Scientist: What surface does this nanobody cover on its target, a dinitrogenase iron-molybdenum cofactor biosynthesis domain-containing protein? Here are the sequences, each numbered straight through, without antibody numbering.

Target: MKIAFPTNNKKTIAQHIGLSKGFLIVDTDTNEKIYLENPVMKEVQEKHIKLNGDCGEHGLGTGRVVPPMLKEAGVDAFVGREFGEGMLGNLEYVGIKTIVTDETDIDSFIKNFKI

Starting nanobody: QVQLQESGGGLVQAGGSLRLSCAASGNISSNYAVGWYRQAPGKERELVASITPADSTYYADSVKGRFTISRDNAKNTVYLQMNSLKPEDTAVYYCAAERWTKDSDGIWVGLPEYYWGQGTQVTVSS

Structure prediction before any mutation:
Amino acid sequence: MKIAFPTNNKKTIAQHIGLSKGFLIVDTDTNEKIYLENPVMKEVQEKHIKLNGDCGEHGLGTGRVVPPMLKEAGVDAFVGREFGEGMLGNLEYVGIKTIVTDETDIDSFIKNFKI
Amino acid sequence: QVQLQESGGGLVQAGGSLRLSCAASGNISSNYAVGWYRQAPGKERELVASITPADSTYYADSVKGRFTISRDNAKNTVYLQMNSLKPEDTAVYYCAAERWTKDSDGIWVGLPEYYWGQGTQVTVSS
Repeated sequence: MKIAFPTNNKKTIAQHIGLSKGFLIVDTDTNEKIYLENPVMKEVQEKHIKLNGDCGEHGLGTGRVVPPMLKEAGVDAFVGREFGEGMLGNLEYVGIKTIVTDETDIDSFIKNFKI
Repeated sequence: QVQLQESGGGLVQAGGSLRLSCAASGNISSNYAVGWYRQAPGKERELVASITPADSTYYADSVKGRFTISRDNAKNTVYLQMNSLKPEDTAVYYCAAERWTKDSDGIWVGLPEYYWGQGTQVTVSS
């Protein structure tokens, strides 16, 4: 199972999904970890090179761009502190389960999430 | 610098099989994620299948159970076995490689180092 977390430091779950620097993806079967940059935040830093770089020409907000990206990375579930309606709907549309948590530490969440 | 060359495309009847190969001029065996993409005329390019440096695989829903991605590290080649082909699988198929590395915490991170092949045509007749 692959679980994604919004994060600014690869350690803790970011408060604001849309403004996080990236996403940590943890494979709970192998314990392999993958970090993907948030293309919206990358585009903000590279305004004059935005076209053709990372997420196509439509960086129209995290809620539209990120769910397809996570689906293509094989993500099964997305864990967040809170979800806006747009992000929630787009994650569900691509078949990614959403989980709300009060945990802040990613490793603690994974440890407590086991079967 | 890595160069990618696809082969194995062609014309096949519906229900048939093809095996695409993506041969690399450089070593892509352990630190590259490799993906197969396809683009039909008038459609957006879509990811079909991928394999990570850790050999984890992804398949688009439209090809699950019919297509298999695999890696032969000794030959520096990634394959896409395509079975039970349908006319809607008709497209130009591209392989792409993205370099990855582990950071100091053991987390795989993609580097801004991407390579694309030239593409190979797959045509599935009814």

Colleague: It covers the target strand from E32 to L36, neighboring strand residues K2 and L24, loop lysines K10 and K11, and helix residues K71 and E72. All structures and binding changes here come from computation, not lab measurement.

In the binder's CDR3, W108 pairs its backbone with target K33 and Y35, I107 packs alongside, and D103 and D105 form salt bridges with the loop lysines. CDR2 reaches target K2, E32 and the helix, where framework L47 also rests.

Scientist: The first round tries I107K+V109I in CDR3. What happens?

Colleague: The predicted effect is strongly negative, and the binder cannot be placed reliably. Its I107 had packed against target K10, L24, K33, I34 and Y35, while V109 only grazed K10 and Y35. Putting a positive charge in a hydrophobic site flanked by lysines is the likelier cause, though the mutations aren't separated. The start remains the running best.

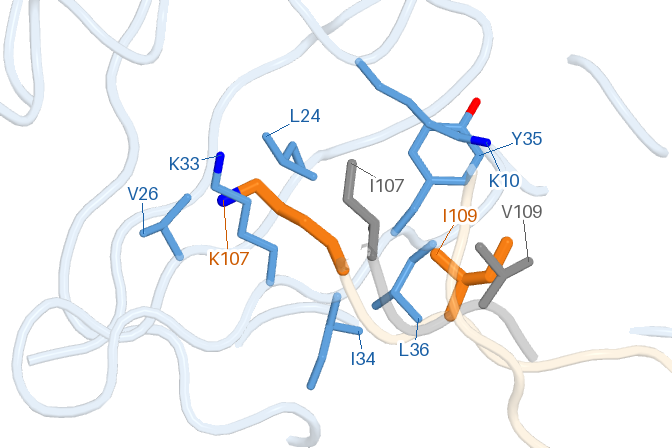
I107K+V109I is overlaid on the earlier pose near target K10, L24 and Y35, with old side chains gray, new ones orange and target residues blue. The close-ups each come from a single predicted structure, whose polar contacts are dashed; the description keeps to bonds found in a majority of the models.

Scientist: What about A54G+G110P, in CDR2 and CDR3?

Colleague: It scores far above the start and becomes the running best. Binder G110 only brushed target Y35, whereas proline packs on L36 and may also stiffen the loop. G54 largely gives up alanine's packing on target E32. Elsewhere, binder W108 gains packing on E32 and D61 a salt bridge with K71, while D105 loses its bridge to K11. Either mutation could be responsible.

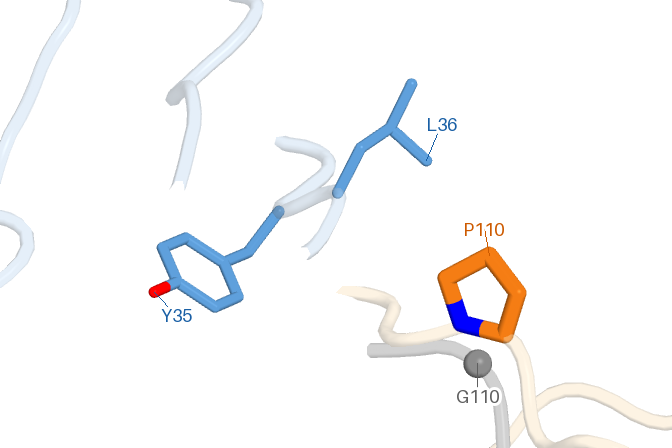
G110P is shown with target Y35 and L36.

Scientist: With those carried forward, how does S56G+Y58T in CDR2 fare?

Colleague: It scores about level with the running best, so it isn't kept. Binder position 56 loses its hydrogen bond to target K2, but T58 makes one instead, exchanging tyrosine's packing on E72 for contact with G74. Binder T52 also settles against E32. The gains may simply offset the losses.

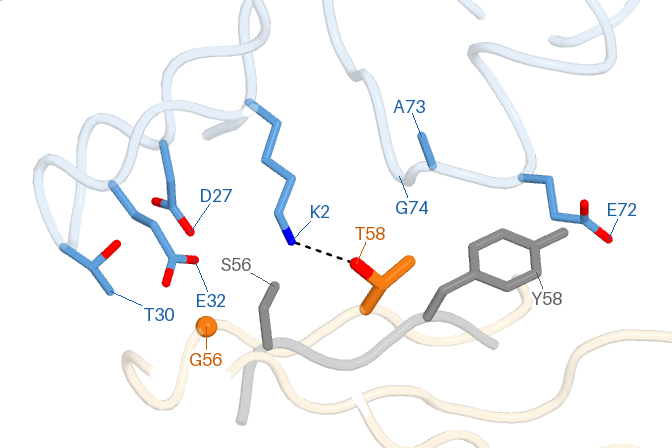
S56G+Y58T appears with target K2, E32, E72 and G74.

Scientist: And D55R+W100M, one in CDR2 and one in CDR3?

Colleague: The calculation favors it, making it the new running best. Binder D55 had no stable contact, and arginine only skims target E32, though a positive charge may suit that acidic neighbor. M100 packs on target I34, as tryptophan did. Binder T52 gains packing on I34, while W108 loses its hydrogen bond to E32. These small shifts don't reveal which mutation helps.

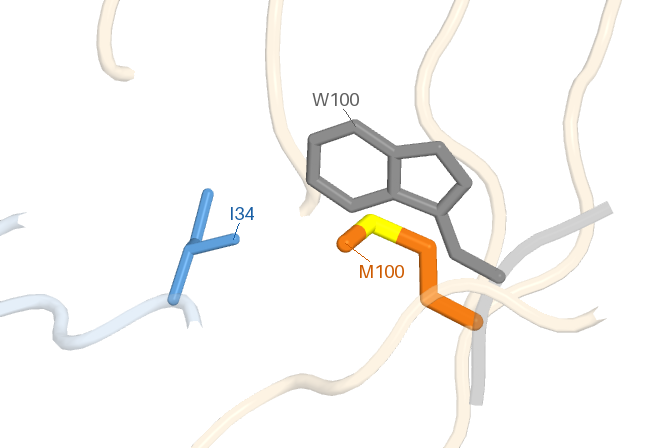
W100M is shown beside target I34.

Scientist: Building on that, what does D103L+I107Q do in CDR3?

Colleague: It is heavily disfavored by the calculation, with no dependable binding pose. Leucine cannot replace binder D103's salt bridge to target K10, and glutamine is polar where I107 lay against L24, I34 and Y35. Either loss might be enough, although both replacements of I107 so far fit a need for a hydrophobic side chain.

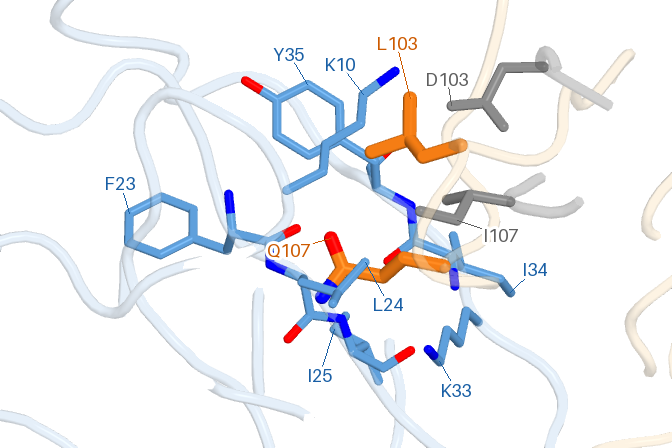
D103L+I107Q is overlaid on the earlier pose, with target K10, L24, I34 and Y35.

Scientist: How about G54S+W108Y, in CDR2 and CDR3?

Colleague: The predicted effect is neutral, and the running best stands. Binder S54 keeps glycine's backbone hydrogen bond to target E32 and adds another bond and some packing there. Y108 preserves tryptophan's packing on E32 and I34 and its backbone pairing, so a smaller aromatic ring seems sufficient. Target I34 gains contact with binder P110 but loses T52.

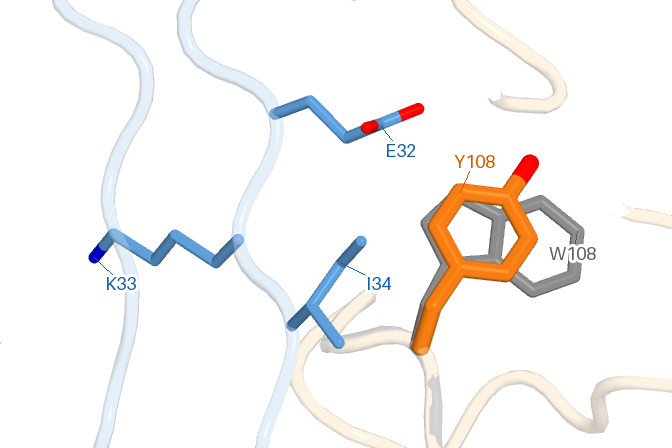
W108Y is drawn with target E32, K33 and I34.

Scientist: Then P53K+W108N, in the same two loops?

Colleague: That scores below the running best. Binder P53 lightly touched target E32, and lysine finds no lasting partner. N108 retains the backbone pairing and I34 contact and adds hydrogen bonds to E32 and the K33 backbone, but stops packing on E32. Binder L47 and T52 also slip off E72 and I34. Polar bonds may be a poor substitute for a ring, or removing proline may loosen CDR2.

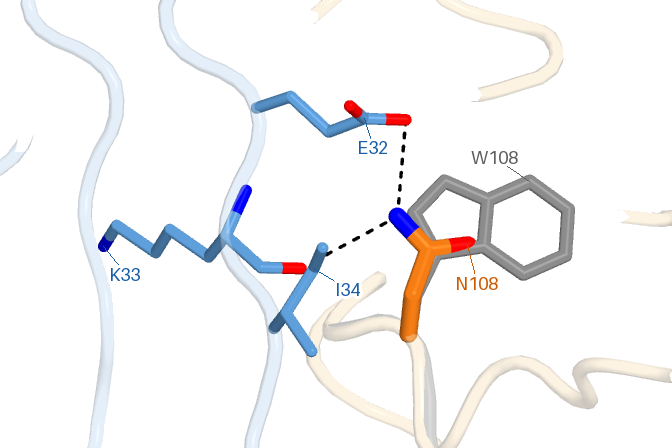
W108N is drawn with target E32, K33 and I34.

Scientist: R55D+M100I restores the original aspartate and puts isoleucine in CDR3. How does it compare?

Colleague: The predicted effect is negative. Either residue at binder position 55 only grazes target E32, but I100 loses methionine's contact with I34. Binder T52 leaves I34 too, while W108 regains its hydrogen bond to E32. Short, branched isoleucine may lack the reach of methionine or tryptophan, though the returning negative charge could also matter.

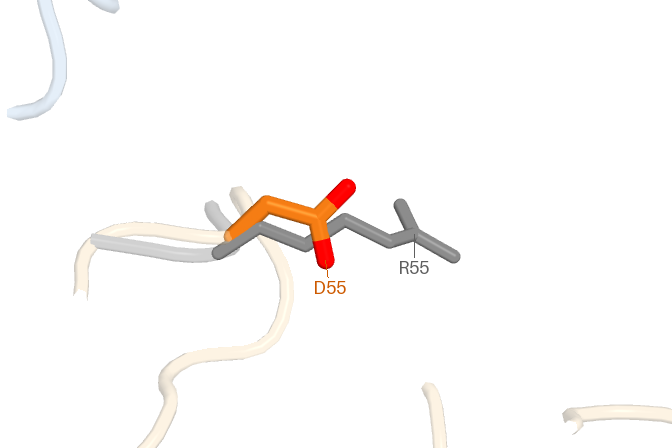
R55D is shown with no target residue near enough to draw.

Scientist: What comes of Y58W+D103G, in CDR2 and CDR3?

Colleague: The calculation disfavors it. Binder Y58 packed on target E72 and G74, and W58 keeps only G74. G103 drops the salt bridge to K10, which binder D105 takes up. Binder T57's backbone hydrogen bond to K2, D61's bridge to K71 and T52's packing on I34 all disappear, so the cost may be spread across the interface.

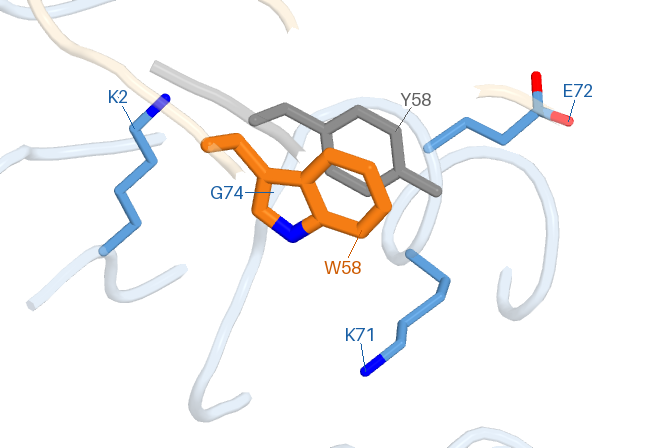
Y58W is shown among target K2, K71, E72 and G74.

Scientist: And Y58L+D105H, in those loops again?

Colleague: It scores about the same as the running best, which stays. Binder L58 holds target G74 but not E72, and H105 gives up the salt bridge to K11 that aspartate makes in the running best. Binder L47, T52 and D61 also lose their contacts with E72, I34 and K71. The contacts don't explain such tolerance, but it suggests these ones are dispensable.

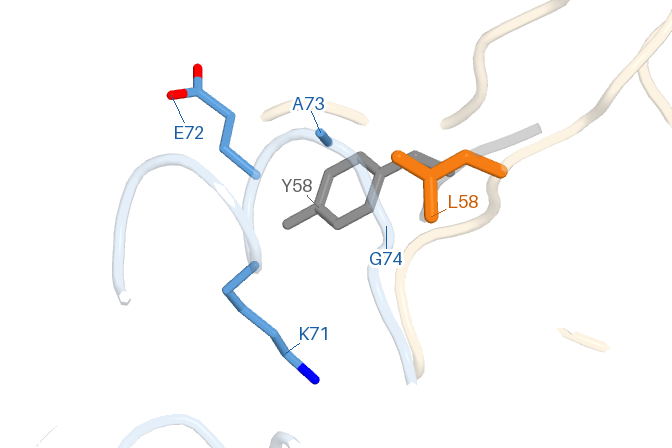
Y58L is shown with target K71, E72 and G74.

Scientist: Where does T57W+D103Q land, again spanning CDR2 and CDR3?

Colleague: It scores below the running best. Binder W57 merely brushes target K2, where threonine made a backbone hydrogen bond, so its bulk may shift the main chain. Q103 reaches K10 with a neutral hydrogen bond in place of a salt bridge. Binder D105 again bridges to K10, apparently without making up the difference.

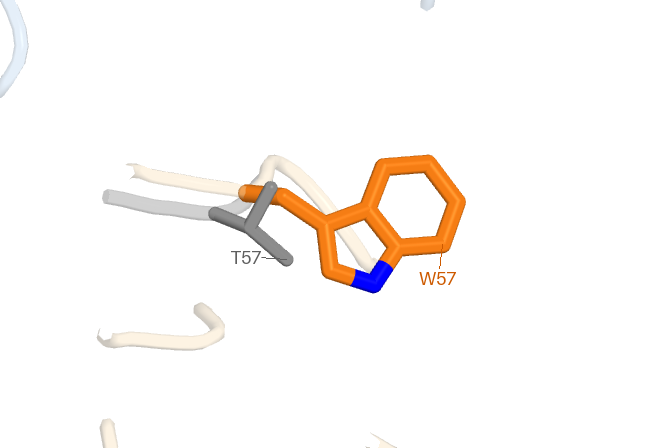
T57W is shown with no target residue within drawing range.

Scientist: What about T52D+Y58Q, both in CDR2?

Colleague: It is strongly disfavored by the calculation. Binder T52 hydrogen-bonded to target E32 and packed on I34. Aspartate keeps that packing and bridges to K2, but sets a negative charge against E32. Q58 stays on G74 and swaps packing on E72 for a bond to its backbone. Binder S56 and T57 both release K2, with S56 turning to T30 and E32. Charge repulsion plausibly disrupts this cluster, though Q58 may contribute.

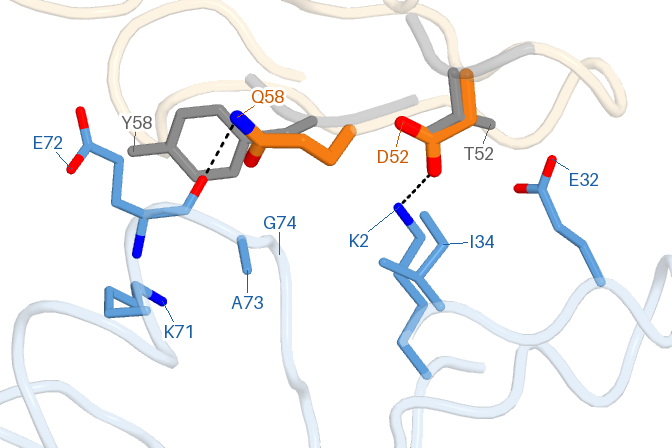
T52D+Y58Q appears with target K2, E32, I34, E72 and G74.

Scientist: How does G54T+D105Y do, in CDR2 and CDR3?

Colleague: Its predicted effect is negative. Binder T54 packs on target E32 and hydrogen-bonds to it, but glycine's backbone bond is gone. Y105 lies against K11 without a salt bridge, and binder T52 loses I34. Since serine and histidine were tolerated at these positions, threonine's branching or tyrosine's bulk may be the difficulty.

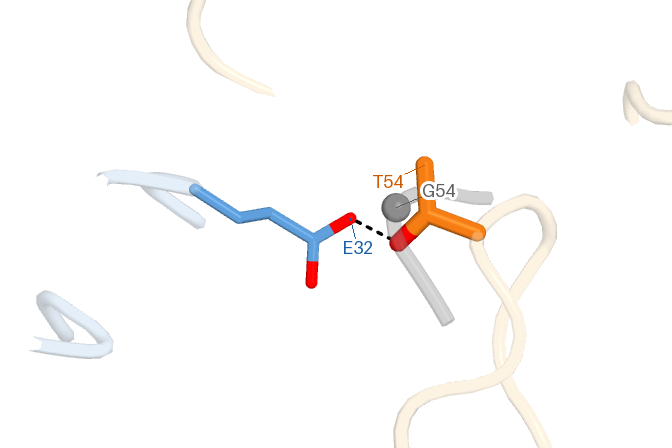
G54T is shown beside target E32.

Scientist: And the smaller side chains of Y58S+D103A?

Colleague: The calculation disfavors that pair. Binder S58 only skims target K2 and G74, losing tyrosine's packing, and A103 cannot hold K10. Binder D105 moves to K10 once more, while T57 and T52 lose their contacts with K2 and I34. The result fits a preference for aspartate at 103, without excluding a cost from serine.

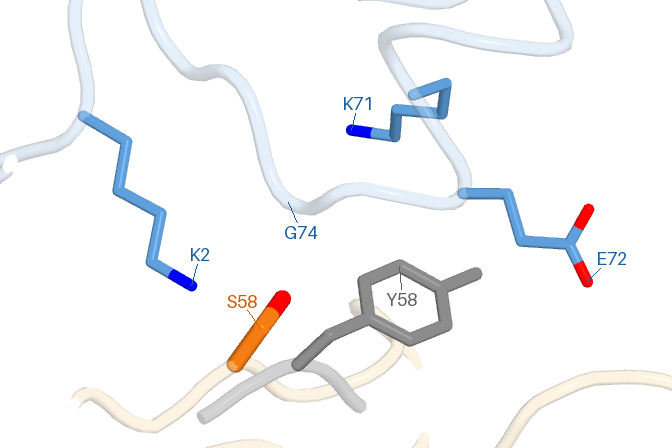
Y58S is drawn among target K2, K71, E72 and G74.

Scientist: What does T52N+Y58H do in CDR2?

Colleague: It scores below the running best. Binder N52 keeps threonine's hydrogen bond to target E32 and packing on I34, and also packs on E32. H58 retains G74 but not E72, and binder S56 loses its bond to K2. Similar losses were tolerated earlier, so the contacts give no clear explanation.

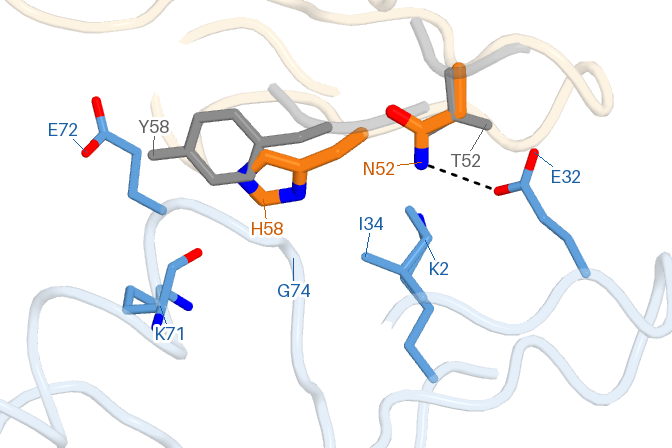
T52N+Y58H appears with target K2, E32, I34, E72 and G74.

Scientist: And D103T+D105P in CDR3?

Colleague: The predicted effect is large and negative, and no trustworthy pose emerges. Both binder aspartates that bridged to target K10 and K11 are gone, so D105 can no longer stand in for D103. Proline may distort the loop as well.

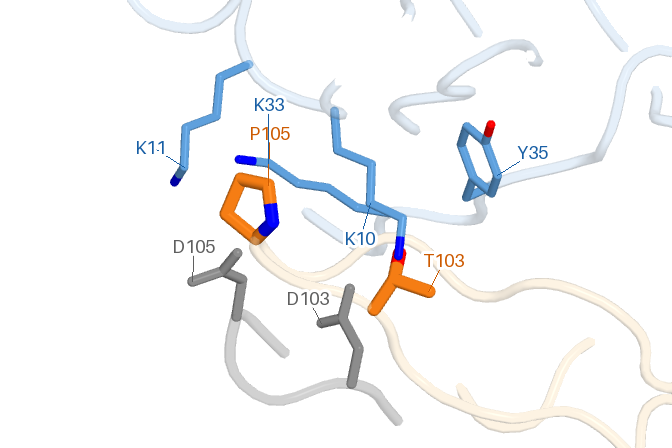
D103T+D105P is overlaid on the earlier pose near target K10, K11, K33 and Y35.

Scientist: Which design comes out best overall?

Colleague: The one carrying A54G+D55R+W100M+G110P. It scores far above the start, although its predicted interface is only moderately confident.

Final nanobody: QVQLQESGGGLVQAGGSLRLSCAASGNISSNYAVGWYRQAPGKERELVASITPGRSTYYADSVKGRFTISRDNAKNTVYLQMNSLKPEDTAVYYCAAERMTKDSDGIWVPLPEYYWGQGTQVTVSS

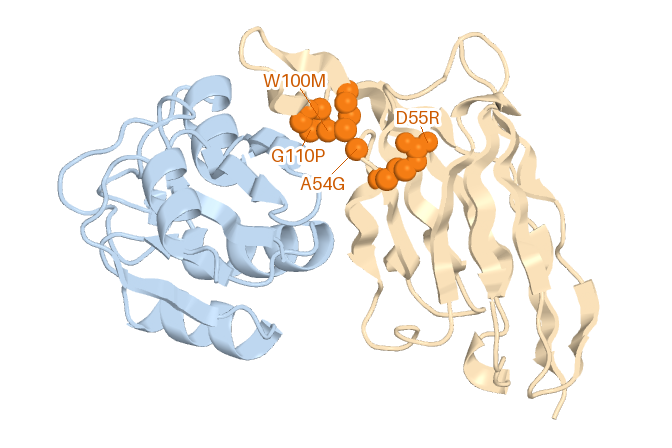
The final complex shows the target in pale blue, the binder in pale orange and the side chains changed from the start as orange spheres.

Scientist: So what does this target want from a binder?

Colleague: Mutations came in pairs, so individual preferences are inferences. The predictions favor a CDR3 that pairs its backbone with target K33 and Y35, with hydrophobic isoleucine at binder position 107 and an aromatic ring at 108. Methionine at 100 and proline at 110 cover target I34 and L36. Aspartate at 103 appears to be the preferred partner for K10, while 105 is more forgiving.

In CDR2, they favor threonine at 52 and glycine or serine at 54 facing target E32, with the backbone of T57 bonded to K2. Arginine at 55 accompanies an improvement despite little contact, and 58 accepts tyrosine, leucine or threonine. They disfavor designs with a polar or charged residue at 107, a negative charge at 52 beside E32, or no acidic side chain facing K10 and K11.